The starting design was a 121-residue nanobody modelled against an alcohol dehydrogenase-like N-terminal domain-containing protein from Actinomycetes, with all three CDR loops and part of the framework touching the target.

Target sequence: MRSVRYHRYGGPEVLRIEQVPEPEPGPGDLLVRAGAVGVTLPAVRKVRNEGEVTALPCTLGGEVAGRVIAVGAEVTDFAVGDRVVGLAFADAYADAVIVPTFTAGHVPDHVDFTHAVALVRSGQVAP

Starting nanobody: QVQLVESGGGLVQAGGSLRLSCAASGFTGEIILEHWYRQAPGKEREWVAAIVVGDGSTHYADSVKGRFTISRDNAKNTVYLQMNSLKPEDTAVYYCNVFTQPPGGGYRHYWGQGTQVTVSS

Computed backbone of the complex, before any changes:
């Protein structure tokens, strides 16, 4: 899958699109085909090394909306094909994204993924 | 050689408190999330709490919200679960789980062996 990564700290110019293995969801995870991903100030600050020190190369988390393509073994509230929005704590800027179910909600059919991401960022999930 | 070692389980009376620890070692990549799960006899394993390593934010199952507190000591690479106002329903084996990226790519969950918590009435 394609994934945005950085191998050194800096501005946006350090970000690279790389080919990496598709992740497997853990027991309480969704694997989501990303339709929209939020860009946040915490993500910009992490790339500039303005947070807790992390090992390189790194990825970015964020708000993600899309369709579920796999579910972990303990997932009961979501199914493959569901429209969802939630938080990824790593590798959110990728074709397939791990979203823990404790962060996830359903996206109604009348709400597009870009709108769903914007409403999660404001502290609300749109009906 | 990733290792997760839970400790601090035991027998406690209802209304009492316990503090669980999970010491993590052998990780060479970014630790992203740390979780507590629990499994009572004859039940499905359930999620209890999570802490986001990067920003320190915490998340809880409704059944423990207000009673349990997850925290992390970054210097010791150790996560804690402070369990207050314990109920017989909290009786379970408690498991530590770490979500991380090992060298060579991919994301993985690692599990500890568990620590028994028993709450007597």
């Amino acid at each position: 899958m394609r994934s945005v990564r950085y191998h050194r700290y800096g501005g946006p110019e350090v970000l690279r699109i790389e080919q990496v293995p598709e992740p497997e969801p853990g027991p309480g995870d969704l694997l989501v085909r990303a339709g929209a991903v939020g860009v946040t100030l915490p993500a910009v600050r992490k790339v500039r090394n303005e947070g807790e020190v992390t090992a390189l190369p790194c990825t970015l988390g964020g708000e993600v909306a899309g369709r579920v393509i796999a579910v972990g073994a303990e997932v009961t509230d979501f199914a493959v094909g569901d429209r969802v929005v939630g938080l990824a704590f790593a590798d959110a800027y990728a074709d397939a994204v791990i979203v823990p179910t404790f962060t996830a909600g359903h996206v109604p059919d009348h709400v597009d993924f870009t709108h769903a991401v914007a409403l999660v960022r404001s502290g609300q999930v749109a009906p | 050689q990733v290792q997760l070692v839970e400790s601090g389980g035991g027998l406690v009376q209802a209304g009492g408190s316990l503090r669980l620890s999970c010491a993590a070692s052998g990780f060479t990549g970014e630790i992203i999330l740390e979780h507590w799960y629990r499994q009572a006899p004859g039940k499905e394993r359930e999620w209890v709490a999570a802490i986001v390593v990067g920003d320190g934010s915490t998340h809880y199952a409704d059944s423990v919200k207000g009673r349990f507190t997850i925290s992390r000591d970054n210097a010791k690479n150790t996560v804690y679960l402070q369990m207050n106002s314990l109920k017989p329903e909290d009786t379970a084996v408690y498991y530590c789980n770490v979500f991380t990226q090992p060298p060579g790519g991919g994301y993985r969950h690692y599990w500890g062996q568990g620590t028994q918590v028993t709450v007597s009435s």

Every structure and effect on binding described here came from computation rather than experiment. Residues are numbered sequentially along each chain, not by an antibody scheme.

The binder's Ile32, Leu33 and Val52 lay against target Phe89, while its His35, Trp47, Ala50 and His59 gathered around target Phe102. CDR3 reached across target Ala90, Asp91 and Ile98, and framework residues Arg45 and Trp111 met target Glu74 and Pro27, respectively. Each candidate was built from, and compared with, the best design so far, called the reference.

## Candidate 1: Glu30→Ala

Introducing Glu30→Ala left predicted binding steady. In CDR1, Glu30 had formed a salt bridge with target Lys46 and rested against target Thr54, whereas alanine kept no lasting contact. The salt bridge apparently contributed little, as is common where water competes for charged groups. The reference stayed as it was.

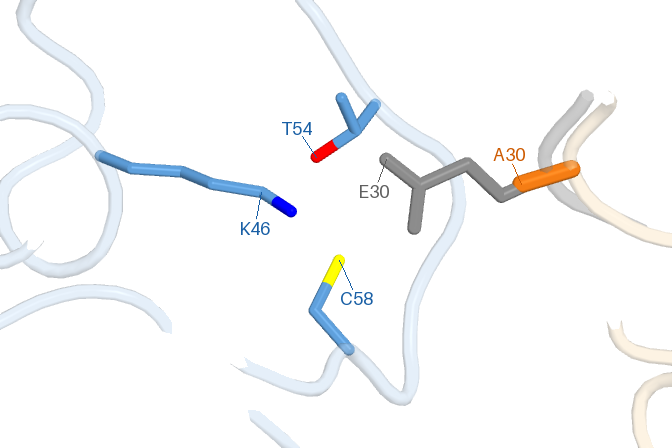
Glu30→Ala, with the old side chain gray, the new one orange, and target Lys46, Thr54 and Cys58 blue. Only one of the repeated predictions is pictured each time, with dashes for its possible hydrogen bonds; the text goes by what most predictions agree on, which may be fewer bonds.

## Candidate 2: His59→Tyr

For the His59→Tyr variant, predicted binding improved. Histidine at this CDR2 position had touched only target Phe102, but tyrosine reached Phe89 as well. Its larger ring probably covered more of this hydrophobic patch. The candidate became the reference.

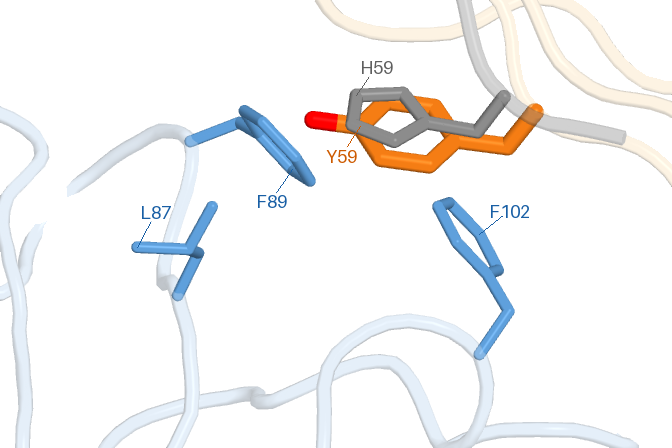
His59→Tyr beside target Leu87, Phe89 and Phe102.

## Candidate 3: His35→Tyr/Ala50→Lys

The binder carrying His35→Tyr/Ala50→Lys underperformed the reference in computed binding. His35 in CDR1 and Ala50 in CDR2 had both contacted target Phe102, and the variant could not be placed reliably. Crowding or a lysine charge beside the phenyl ring could have been responsible, but the two replacements were not separated. Neither was kept.

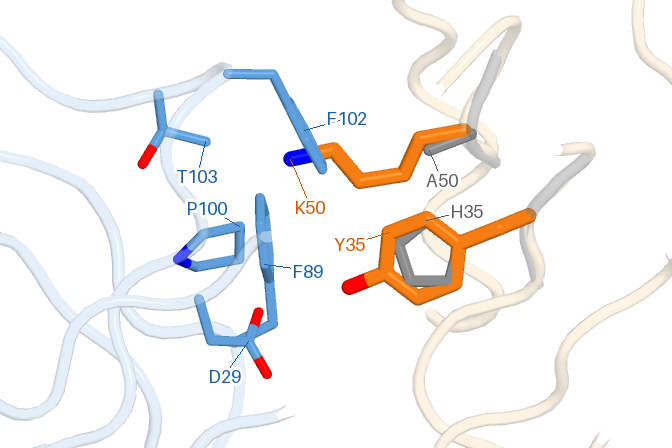
His35→Tyr/Ala50→Lys laid onto the earlier design's pose, near target Asp29, Phe89 and Phe102.

## Candidate 4: His35→Trp

With His35→Trp, the modelled association was strongly disfavored relative to the reference. Histidine had sat against target Phe102, and no trustworthy arrangement emerged for tryptophan. The bulky indole may have fitted poorly among the neighbors it had in this design, though there were no contacts to confirm that. The reference kept His35.

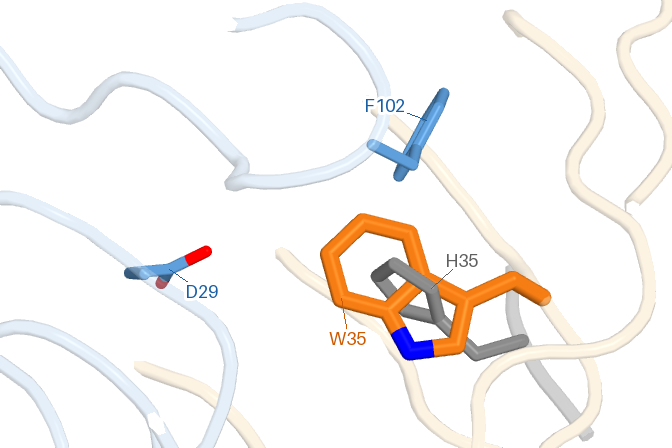
His35→Trp with target Asp29 and Phe102.

## Candidate 5: Leu33→Tyr/Gln101→Arg

The Leu33→Tyr/Gln101→Arg form was predicted to perform better than the reference. In CDR1, leucine had touched only target Phe89. Tyrosine kept that contact, added target Pro100 and Phe102, and hydrogen-bonded to target Asp29, a pattern suited to a ring with a polar tip.

In CDR3, glutamine had only grazed target Arg5 and Thr59. Arginine hydrogen-bonded to the backbone of target Pro57, although it brought its positive charge near that of Arg5.

Elsewhere, binder Tyr37 gained contacts with target Gly28 and Glu74, and binder Tyr59 with target Thr103. Binder Ile32 lost target Ala90, and binder His109 lost its hydrogen bond to Asp29. Neither replacement could be credited alone, and both were carried forward.

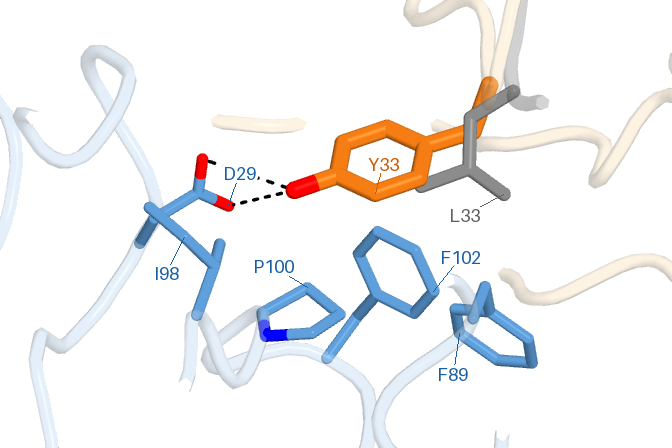
Leu33→Tyr among target Asp29, Phe89, Pro100 and Phe102.

## Candidate 6: Gly54→Ser

Gly54→Ser made no appreciable difference to predicted binding. Both residues at this CDR2 position merely brushed target Glu52, so the added hydroxyl seemed to find no useful partner. Glycine stayed.

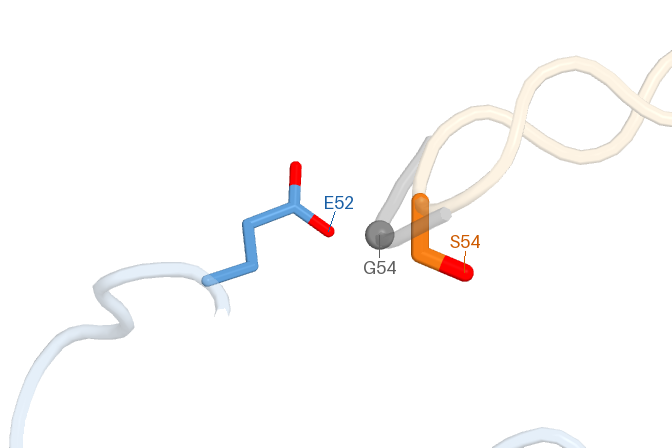
Gly54→Ser near target Glu52.

## Candidate 7: His35→Trp

When His35→Trp was introduced into the current reference, the prediction was tighter binding. Where histidine had touched only target Phe102, the indole spread across Gly28, Pro100 and Phe102. This candidate differed from candidate 4 only by Leu33→Tyr/Gln101→Arg, so that pair presumably seated the binder in a way that accommodated the larger ring. A replacement can thus deserve a second look once its surroundings change. Trp35 entered the reference.

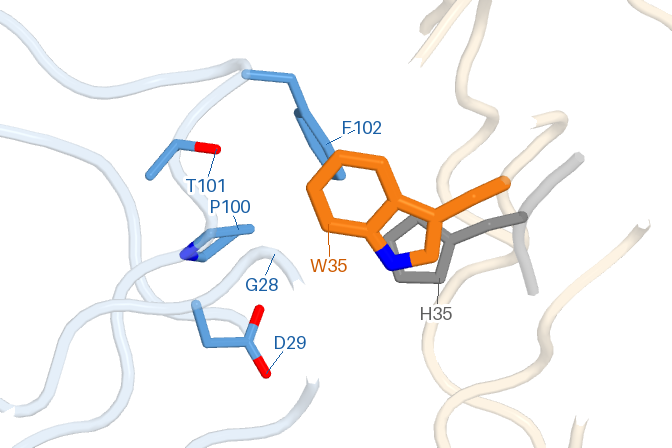
His35→Trp with target Gly28, Pro100 and Phe102.

## Candidate 8: Val52→Pro

For the Val52→Pro variant, binding was expected to persist unchanged. Proline preserved this CDR2 position's contacts with target Phe89 and Phe102, plausibly because it is compact and nonpolar, like valine. It was not adopted.

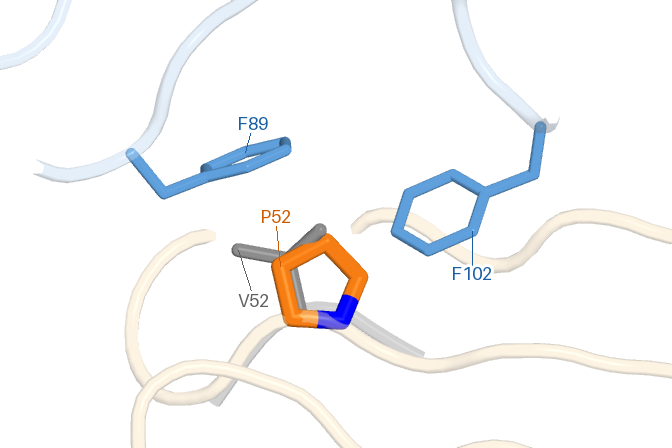
Val52→Pro beside target Phe89 and Phe102.

## Candidate 9: Val52→Ile

Carrying Val52→Ile, the binder fell short of the reference in modelled binding. Isoleucine also touched target Phe89 and Phe102, and binder His109 even gained a hydrogen bond to the backbone of target Gly26. The contacts did not explain the decline, although the extra carbon may have strained a snug fit. Valine remained.

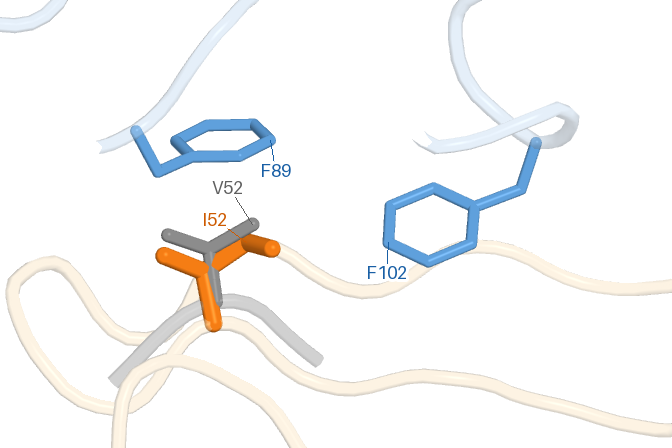
Val52→Ile beside target Phe89 and Phe102.

## Candidate 10: Glu30→Tyr

For the binder carrying Glu30→Tyr, the computed association was on par with the reference. By this stage Glu30 had no persistent contact, and tyrosine only skimmed target Thr54. A salt bridge appeared between binder Arg101 and target Asp91 without evident benefit, and the reference was unchanged.

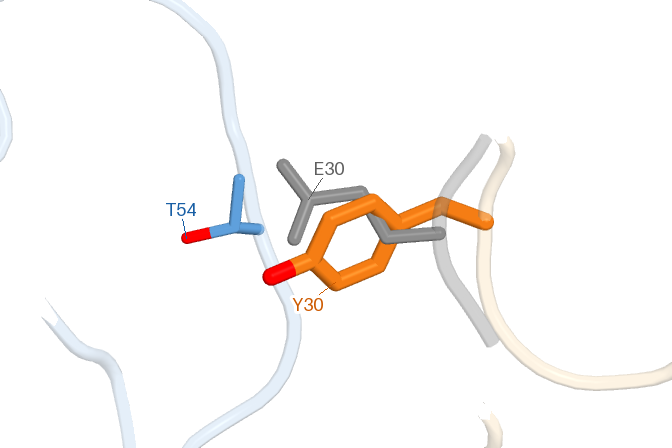
Glu30→Tyr near target Thr54.

## Candidate 11: Gly104→His/Gly105→Trp

Against the target, the Gly104→His/Gly105→Trp form was predicted to do better than the reference. Neither CDR3 glycine had made a stable contact, and His104 made none either. Trp105, however, lay across target Met1, Val20, Pro21, Pro23 and Asp91, and hydrogen-bonded to the Pro21 backbone. Covering this largely nonpolar patch was the likeliest source of the gain, though an effect of histidine on loop shape could not be excluded. Both replacements joined the reference.

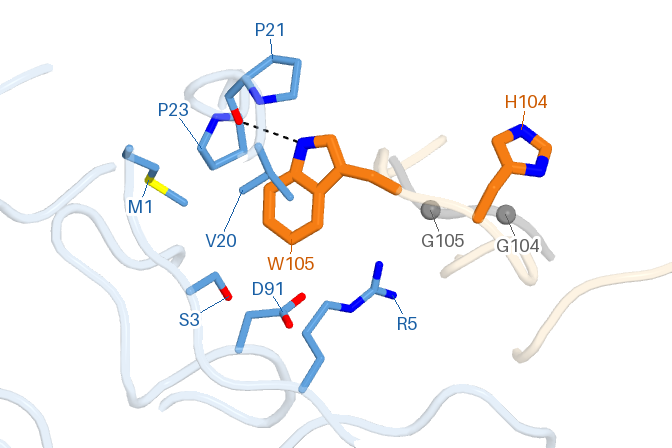
Gly104→His/Gly105→Trp with target Met1, Val20, Pro21, Pro23 and Asp91.

## Candidate 12: Trp35→Leu

Trp35→Leu made predicted binding weaker. Leucine held target Phe102 but no longer reached Gly28 or Pro100. Binder Val52 also lost target Phe102, and binder Trp111 lost target Glu74. A salt bridge from binder Arg45 to Glu74 and a hydrogen bond from binder His109 to target Asp29 did not compensate. The site seemed to reward the indole's breadth beyond hydrophobicity alone, and Trp35 stayed.

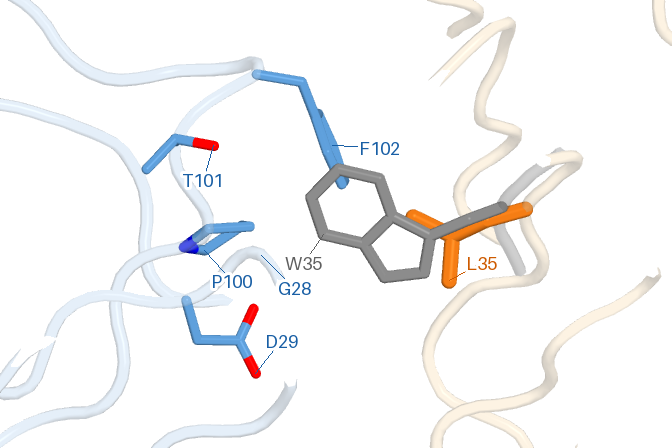
Trp35→Leu with target Gly28, Pro100 and Phe102.

## Candidate 13: Tyr59→Asn/Tyr107→Phe

Introducing Tyr59→Asn/Tyr107→Phe gave looser modelled binding. Tyr59 had contacted target Phe102 and Thr103, while the smaller asparagine kept only Phe102. In CDR3, Phe107 retained target Pro23, Asp91 and Ile98 and added Ala90, but lacked the hydroxyl to hydrogen-bond with Asp91.

Binder Trp35, Trp47 and Trp111 also lost target Pro100, Phe102 and Glu74, respectively, while binder Asn97 gained target Pro27. Either the lost ring or the lost hydrogen bond could have mattered, and both replacements were dropped.

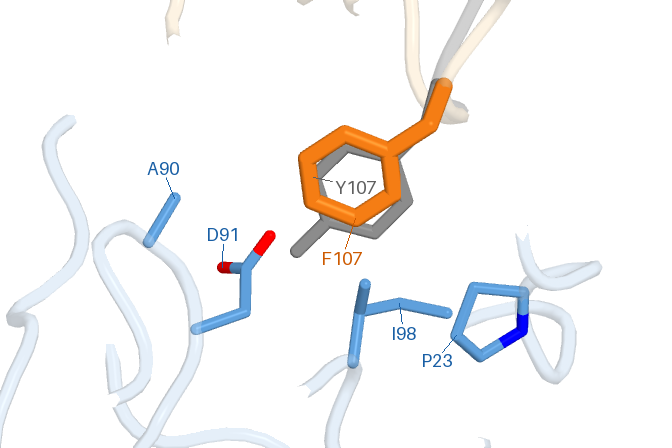
Tyr107→Phe among target Pro23, Ala90, Asp91 and Ile98.

## Candidate 14: Gly54→Trp

For the Gly54→Trp variant, computed binding remained about the same. Glycine had grazed target Glu52, and tryptophan reached target Pro42. With serine also neutral here, the position appeared peripheral, and the reference kept glycine.

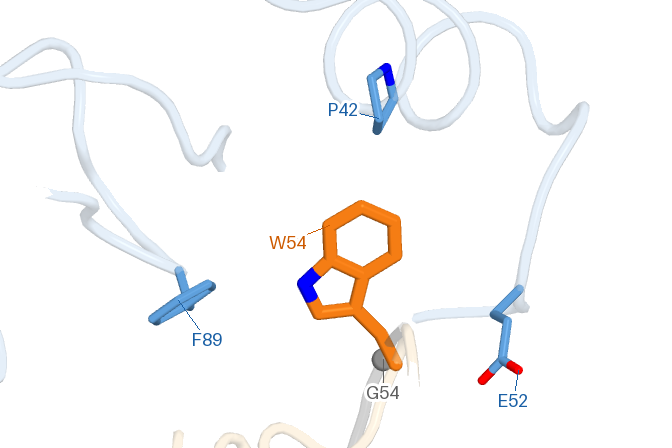
Gly54→Trp near target Pro42, Glu52 and Phe89.

## Candidate 15: Tyr59→Arg/Arg101→Ala

The binder carrying Tyr59→Arg/Arg101→Ala fell far below the reference in predicted binding. It gave up the ring that had rested on target Phe102 and Thr103, along with the side chain bonded to the backbone of target Pro57. Charge beside the aromatic patch may have been costly, but without a dependable model of the complex, the cause remained open. The pair was discarded.

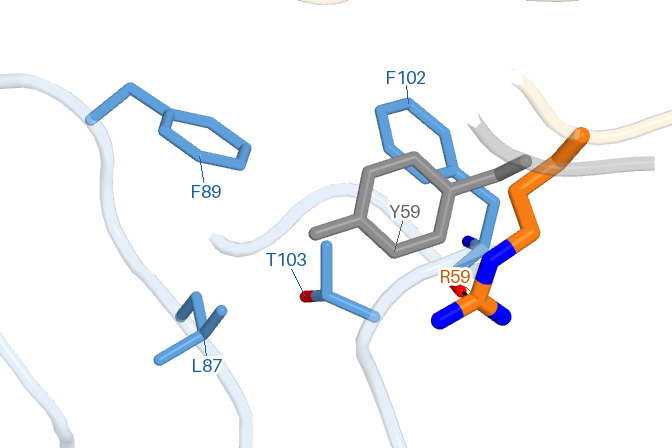
Tyr59→Arg with target Leu87, Phe89, Phe102 and Thr103.

## Candidate 16: Arg101→Ser/Trp105→Gly

With Arg101→Ser/Trp105→Gly, the predicted association was heavily disfavored relative to the reference. Serine lost the hydrogen bond to target Pro57, and glycine left the patch around target Pro21 uncovered, only brushing target Arg5. Binder Tyr107 and Trp111 also parted from target Ile98 and Glu74, respectively. Any relief of repulsion with Arg5 was apparently outweighed by these combined losses, and the reference stood.

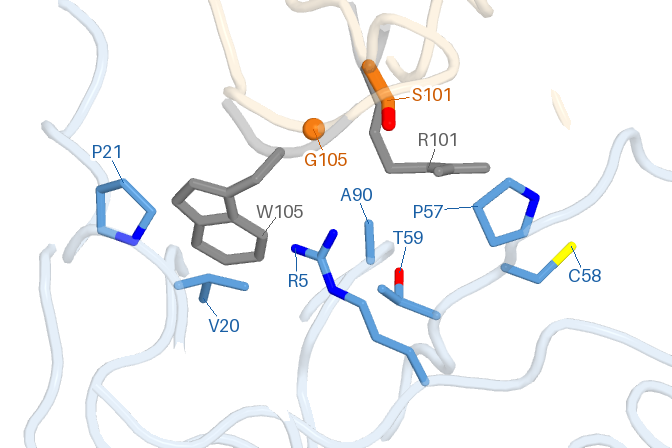
Arg101→Ser/Trp105→Gly with target Arg5, Val20, Pro21 and Pro57.

## Candidate 17: Val52→Glu/Tyr59→His

The Val52→Glu/Tyr59→His form was computed to perform far worse than the reference. Together, valine and tyrosine had covered target Phe89, Phe102 and Thr103, and the variant found no convincing placement. Histidine had already trailed tyrosine at position 59, and a carboxylate against two phenyl rings would probably pay heavily for shedding water. Neither replacement was retained.

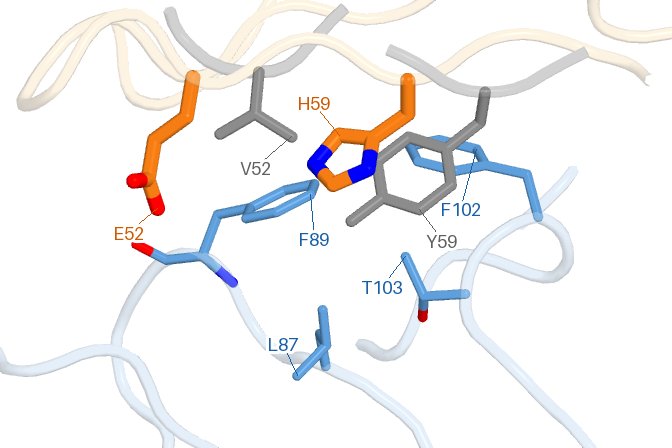
Val52→Glu/Tyr59→His near target Phe89, Phe102 and Thr103.

## The resulting design

The best design was candidate 11, carrying Leu33→Tyr/His35→Trp/His59→Tyr/Gln101→Arg/Gly104→His/Gly105→Trp. It was predicted to bind far better than the starting design, with moderate confidence in the modelled interface.

Final sequence: QVQLVESGGGLVQAGGSLRLSCAASGFTGEIIYEWWYRQAPGKEREWVAAIVVGDGSTYYADSVKGRFTISRDNAKNTVYLQMNSLKPEDTAVYYCNVFTRPPHWGYRHYWGQGTQVTVSS

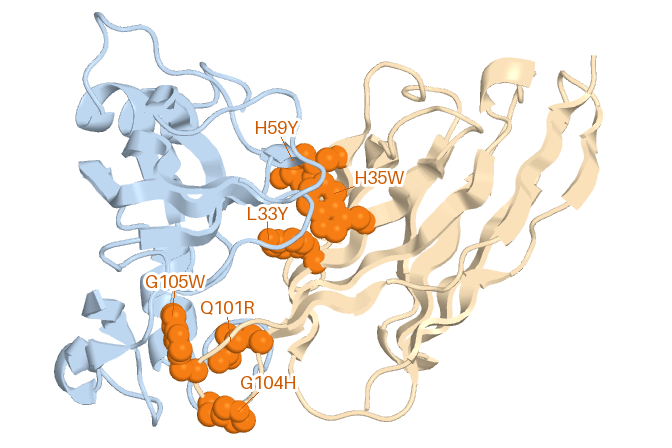
The whole final complex, with the target pale blue, the binder pale orange and the side chains that differ from the start as orange spheres.

## What the target wanted

The predictions favored broad aromatic coverage of target Phe89, Pro100 and Phe102, shared among binder Tyr33, Trp35, Trp47 and Tyr59, with a compact nonpolar residue, valine or proline, at position 52. Trp35 helped only once Tyr33 and Arg101 were present. In CDR3, the favored designs placed Trp105 on the patch around target Pro21, with Tyr107 hydrogen-bonded to target Asp91 and Arg101 to the backbone of target Pro57. Binder positions 30 and 54 were indifferent to the replacements tried.

The predictions argued against isoleucine at binder position 52 and against shrinking the established aromatic side chains. They also disfavored designs with charge at positions 50, 52 or 59, facing the target's phenylalanines, although each such charge was tested only alongside a second replacement.